Mutations in a helical minibinder designed against QueE

The starting design was a 108-residue helical minibinder with no reliably predicted position on its target, 7-carboxy-7-deazaguanine synthase (QueE) from Hyperthermus butylicus. All structures and outcomes described here were computed, and none was checked by experiment.

Target sequence: MSRSARRKTSALNTVLRVVEVFASIQGEGPFTGTYSVFVRLAGCNLRCPFCDTRYAWSLEAGKPLGVEELVEEIARYEPSLVVITGGEPLLQRHPLNSLVEGLESLGLRVQLETNGILPAPARDEQLWRVYHVVSPKDVPVRVPGAKLHPSWVDYARATGRAWFKFLVANEQHVREVAEYVAKLGIPRSRVYIMPLTPEKLDMKELLELHSRIASLAVKWRLNFSPRLHLLVQLP

Starting binder sequence: GSLEELFEEFLEITYEMLEHIYKAMEAAKRGDEETAKKHIEEALKLSEKLLEIARKAGSPELEKLARHLHETIKEMKEAFEKGDFERAIELMFEIIETVFEIIDIIES

Each mutant was built on the best design so far, called the parent. Mutations always refer to the binder, and target residues are identified as such.

(1) E19W/F93W placed tryptophans in helices 1 and 4, replacing a glutamate and a phenylalanine that had no assignable contacts in the starting design. The mutant ranked as poorly as the parent. Its placement remained uncertain, so two large aromatic side chains at these positions were not enough to define an interface.

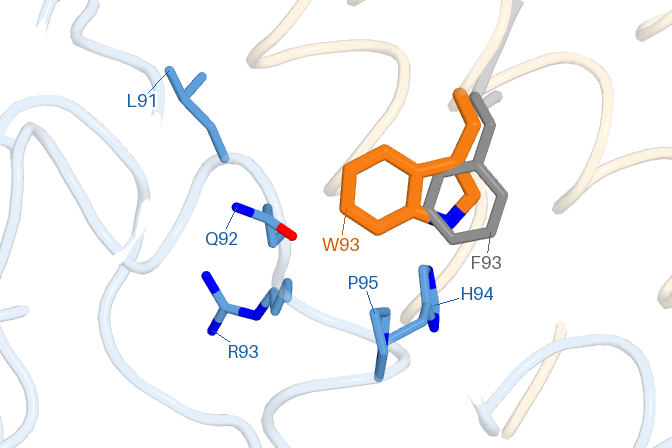
F93W near target L91, Q92, R93, H94 and P95, with the parent overlaid on the mutant pose (old side chain gray, new one orange, target residues blue). In every panel, a dashed line is a polar contact in that particular model; some don't hold up in repeat predictions, and the text doesn't count them.

(2) E19L/F93W changed the same two residues, neither with known partners, this time putting leucine at position 19. Predicted binding was unchanged and still poor. The smaller aliphatic side chain did no more than tryptophan to settle the binder on the target.

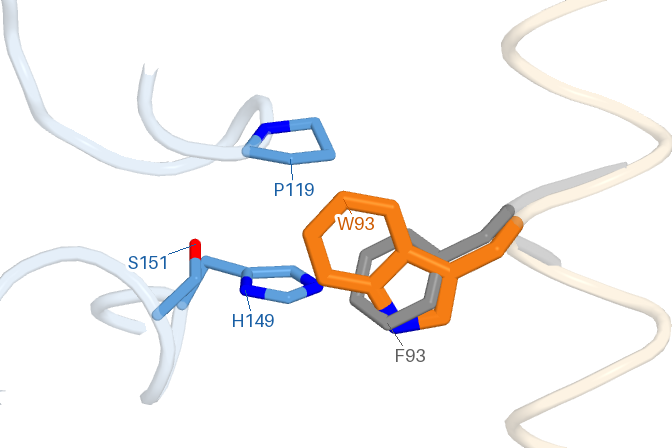
F93W with target P119, H149 and S151, the parent superimposed on the mutant pose.

(3) F93W/D104W put both tryptophans in helix 4, removing an aspartate whose contacts were likewise undefined. This mutant ranked no higher or lower than the parent, and no dependable binding mode emerged.

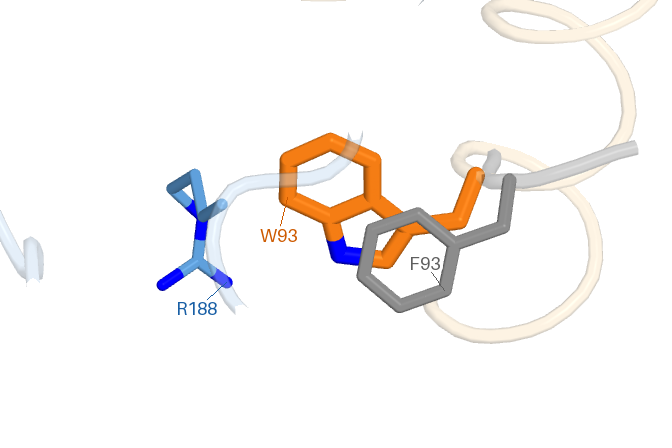
F93W and target R188, the parent overlaid on the mutant pose.

(4) E26D/K29E/F93W combined the tryptophan with a shortened acid and a charge reversal in helix 1. None of the replaced residues had established partners. The prediction was equally poor, again with no interface to interpret, and the starting design remained the parent.

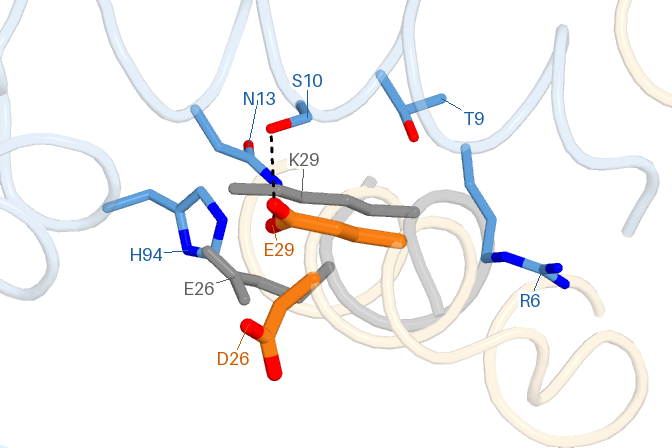
K29E and E26D with target R6, T9, S10, N13 and H94, the parent superimposed on the mutant pose.

(5) F93W/I96L paired the tryptophan with a change from isoleucine to leucine one turn along helix 4, where contacts were also undefined. The mutant came out far ahead in the prediction and became the parent. The binder now had a defined position, with its W93 lying against target V15, R17 and Q92 and its L96 against target L91. A broad indole ring can cover both a valine and the aliphatic stems of polar residues, and it plausibly formed a hydrophobic anchor together with the leucine. F93W had not sufficed in earlier combinations, however, and neither mutation was tested alone.

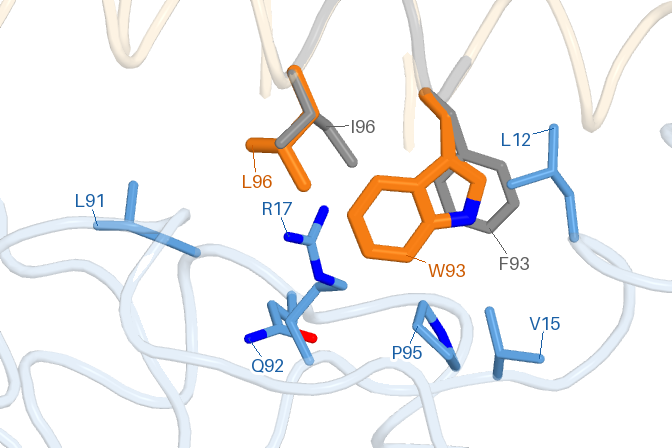
F93W and I96L with target L12, V15, R17, L91, Q92 and P95, the parent overlaid on the mutant pose.

(6) M25H replaced a helix 1 methionine that rested against target H94. Predicted binding was essentially unchanged, and the mutation was not kept. The new histidine met the same target residue, suggesting that either side chain could supply this contact. Elsewhere, binder E26 gained a hydrogen bond to target N97 and binder W93 reached target T14 and L16, while binder E19 lost its contact with target P119.

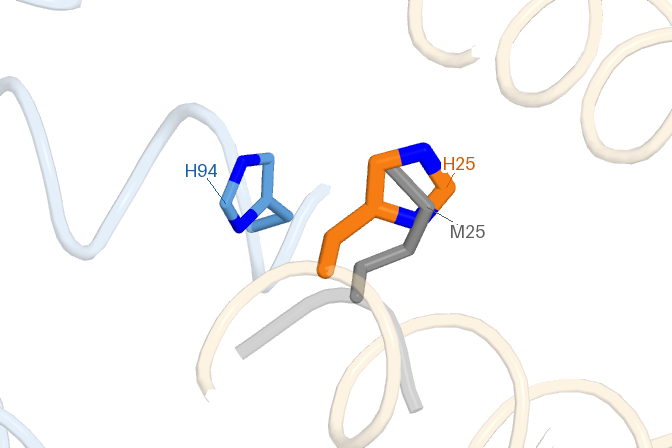
M25H beside target H94.

(7) L96I/E107N restored the original isoleucine in place of the leucine touching target L91, and replaced a glutamate that only grazed target N45, R47, P144 and G145. The mutant was a better predicted binder, and both mutations were carried forward. Binder N107 packed against target R47, whereas binder I96 only brushed target L59 and L91. Binder M92 gained contact with target P95, and binder Y22 lost its packing against target L91. The shorter, neutral amide may have fitted better beside the arginine, although its contribution was not isolated. Leucine at 96 was evidently dispensable in this setting.

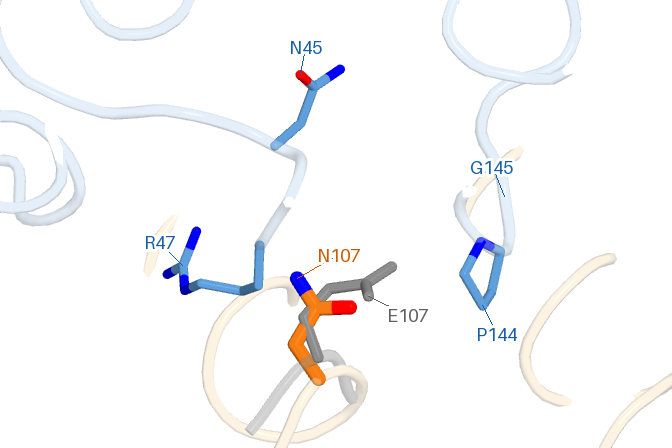
E107N with target N45, R47, P144 and G145.

(8) D104E/N107E altered two neighbours of target R47: the aspartate that formed a salt bridge with it and the asparagine that lay against it. The mutant ranked slightly lower and was set aside. Binder E104 preserved the salt bridge, but binder E107 made only glancing contact with target N45, R47 and P144. Looser packing at 107 could explain the small decline, though the longer acid at 104 may also have contributed.

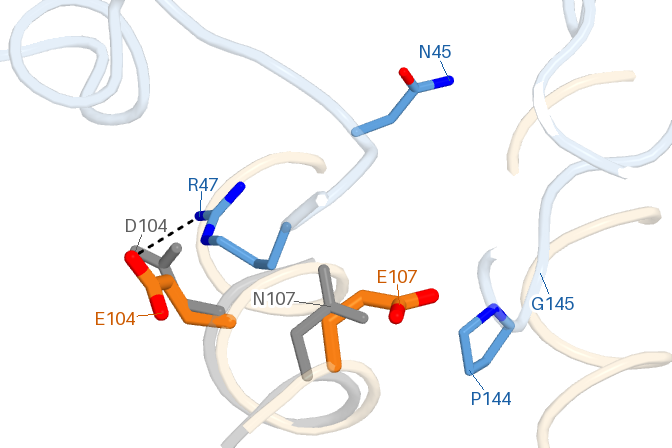
N107E and D104E with target N45, R47, P144 and G145.

(9) E26L/N107E replaced a glutamate hydrogen-bonded to target H94, along with the asparagine against target R47. Predicted binding was greatly reduced, and the parent was retained. The binder shifted, bringing its L26 against target D124 and E125, while its E107 still met target R47. Binder W93 gained contact with target P95, but binder F100 lost target C44. Giving up a hydrogen bond and pressing leucine against two carboxylates may have been costly in this pose, but that effect could not be separated from N107E.

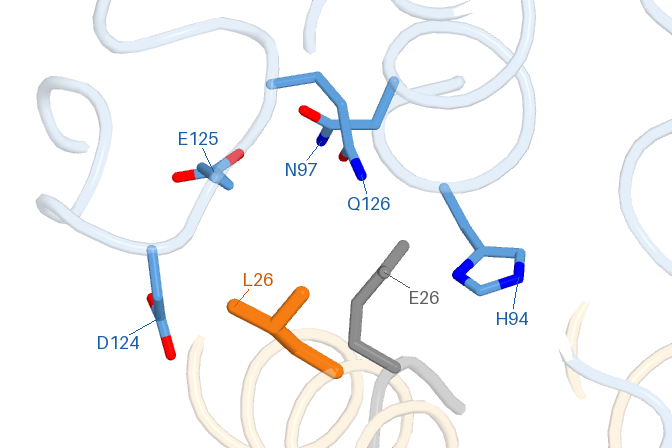
E26L with target H94, N97, D124, E125 and Q126.

(10) E19F/N107E removed a glutamate that formed a salt bridge with target R93 and touched target P119, and again replaced the asparagine beside target R47. The mutant fell far behind in the prediction and was discarded. It could no longer be placed reliably on the target. Because glutamate at 107 had allowed a defined interface in other mutants, exchanging the charge pair at 19 for a bulky ring was the likelier cause.

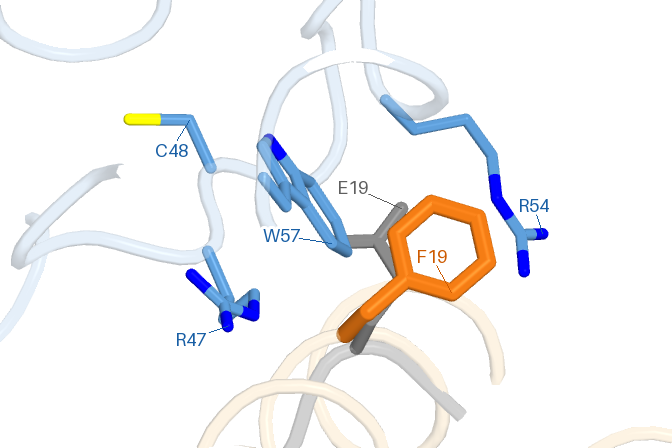
E19F with target R47, C48, R54 and W57, the parent superimposed on the mutant pose.

(11) E97Y/N107E combined the same change beside target R47 with replacement of a helix 4 glutamate salt-bridged to target R17. The result was a far poorer predicted binder, and the parent stood. No dependable pose remained from which to read new contacts. Tyrosine cannot replace the charge of a carboxylate and may have crowded nearby binder W93, although N107E could have shared the cost.

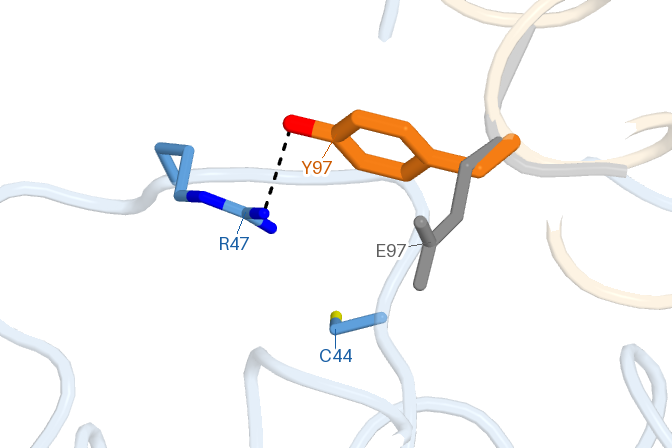
E97Y with target C44 and R47, the parent overlaid on the mutant pose.

(12) K23R/E26L/F100L/E101R changed two residues in each of helices 1 and 4. Binder K23 and E101 had no persistent target contacts, binder E26 hydrogen-bonded to target H94, and binder F100 covered target G43, C44, L59 and L91. The mutant ranked higher and became the parent. Binder R23 formed a salt bridge with target D124, against which binder R30 gained packing and a backbone hydrogen bond. Binder L100 kept contact with target C44 and L59, binder L26 only skimmed target H94, D124 and E125, and binder R101 found no lasting partner. Binder F85 gained contact with target H94, while binder Y22, K29 and M92 lost interactions with target H94, E101 and P95, respectively. Arginines engaging the acidic loop offered a plausible reason for the gain, and might explain why E26L was tolerated here despite the result of mutant 9. No single mutation could be credited.

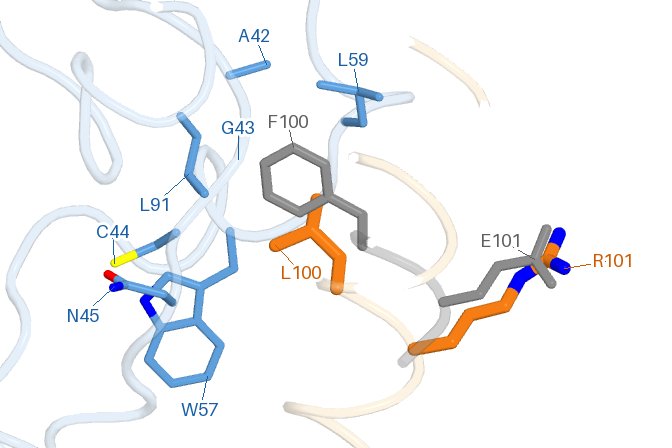
F100L and E101R with target A42, G43, C44, N45, W57, L59 and L91.

(13) M92V shortened a helix 4 side chain that touched target H94. The mutant ranked about level with the parent and was not adopted. Valine made no lasting target contact. Binder R30 lost its packing and backbone hydrogen bond at target D124, and binder W93 lost target P95. These losses may have been offset by a new hydrogen bond from binder E86 to target N13 and by packing of binder I96 against target L59.

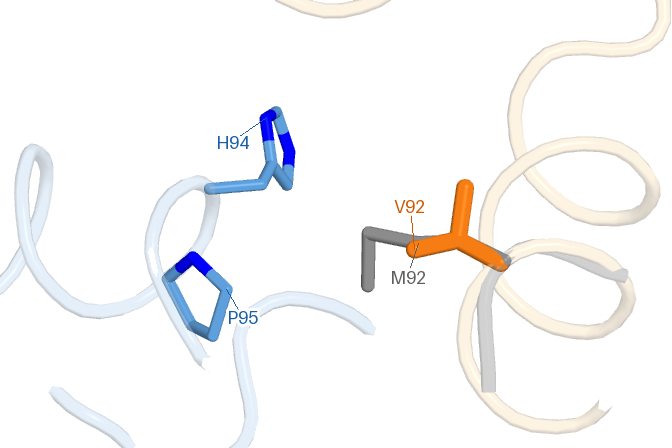
M92V with target H94 and P95.

(14) R23V/R30Y/M92L replaced both arginines salt-bridged to target D124, as well as the methionine against target H94. Predicted binding was reduced, and the parent was kept. Binder V23 had no stable partner, and binder L92 scarcely reached target H94. Binder Y30 retained the hydrogen bond to the backbone of target D124 and touched target M1. Binder E8, L11 and Y15 gained contacts at target P144 or G145, but Y15 lost its hydrogen bond to target N45 and its packing against target L118, and binder M25 lost target H94. Since position 92 had tolerated valine, loss of the two salt bridges was the more likely explanation.

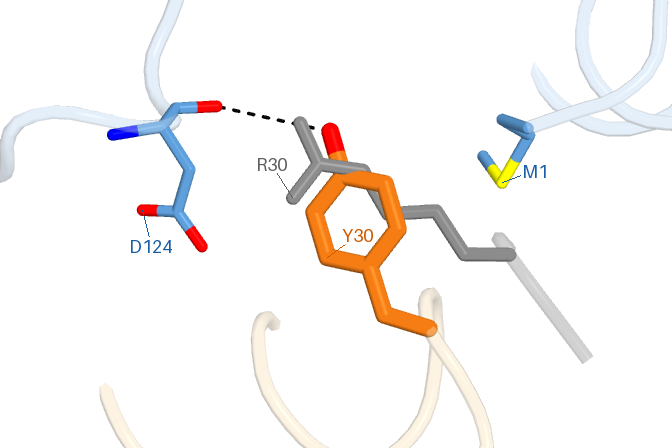
R30Y with target M1 and D124.

The best design overall was mutant 12, which ranked far above the start and had a confidently predicted interface. It differed from the starting design by K23R/E26L/F93W/F100L/E101R/E107N, position 96 having returned to isoleucine.

Final binder sequence: GSLEELFEEFLEITYEMLEHIYRAMLAAKRGDEETAKKHIEEALKLSEKLLEIARKAGSPELEKLARHLHETIKEMKEAFEKGDFERAIELMWEIIETVLRIIDIINS

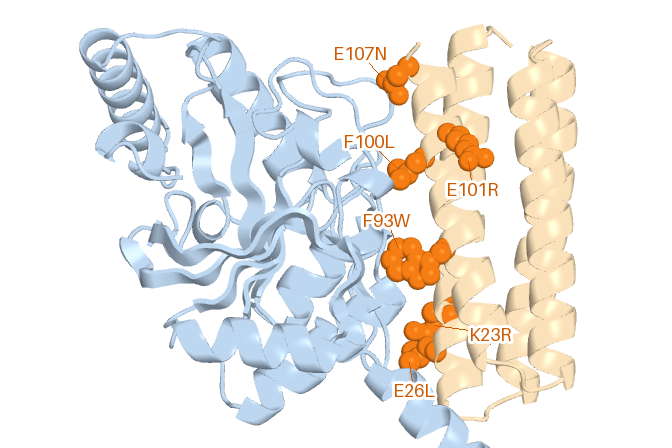
The whole final complex, with the target pale blue, the binder pale orange and side chains that differ from the start shown as orange spheres.

Taken together, the predictions favored an interface carried by binder helices 1 and 4, with a hydrophobic centre flanked by complementary charges. On helix 4, this meant a large aromatic at 93 against target R17, L59, Q92 and P95, and a hydrophobic residue at 100 against target C44 and L59. Target R47 was met by isoleucine at 103, an acid at 104 and, apparently in preference to glutamate, asparagine at 107. On helix 1, the favored design presented arginines at 23 and 30 to target D124, and tyrosines at 15 and 22 hydrogen-bonded to target N45 and the backbone of target L91, respectively. Binder M25, K29, F85 and M92 surrounded target H94, with some latitude at 25 and 92. Although the evidence came from combined mutations, the predictions argued against replacing the glutamates at 19 and 97 with aromatics, removing the arginines facing the acidic loop, or placing leucine at 26 without the accompanying changes of mutant 12.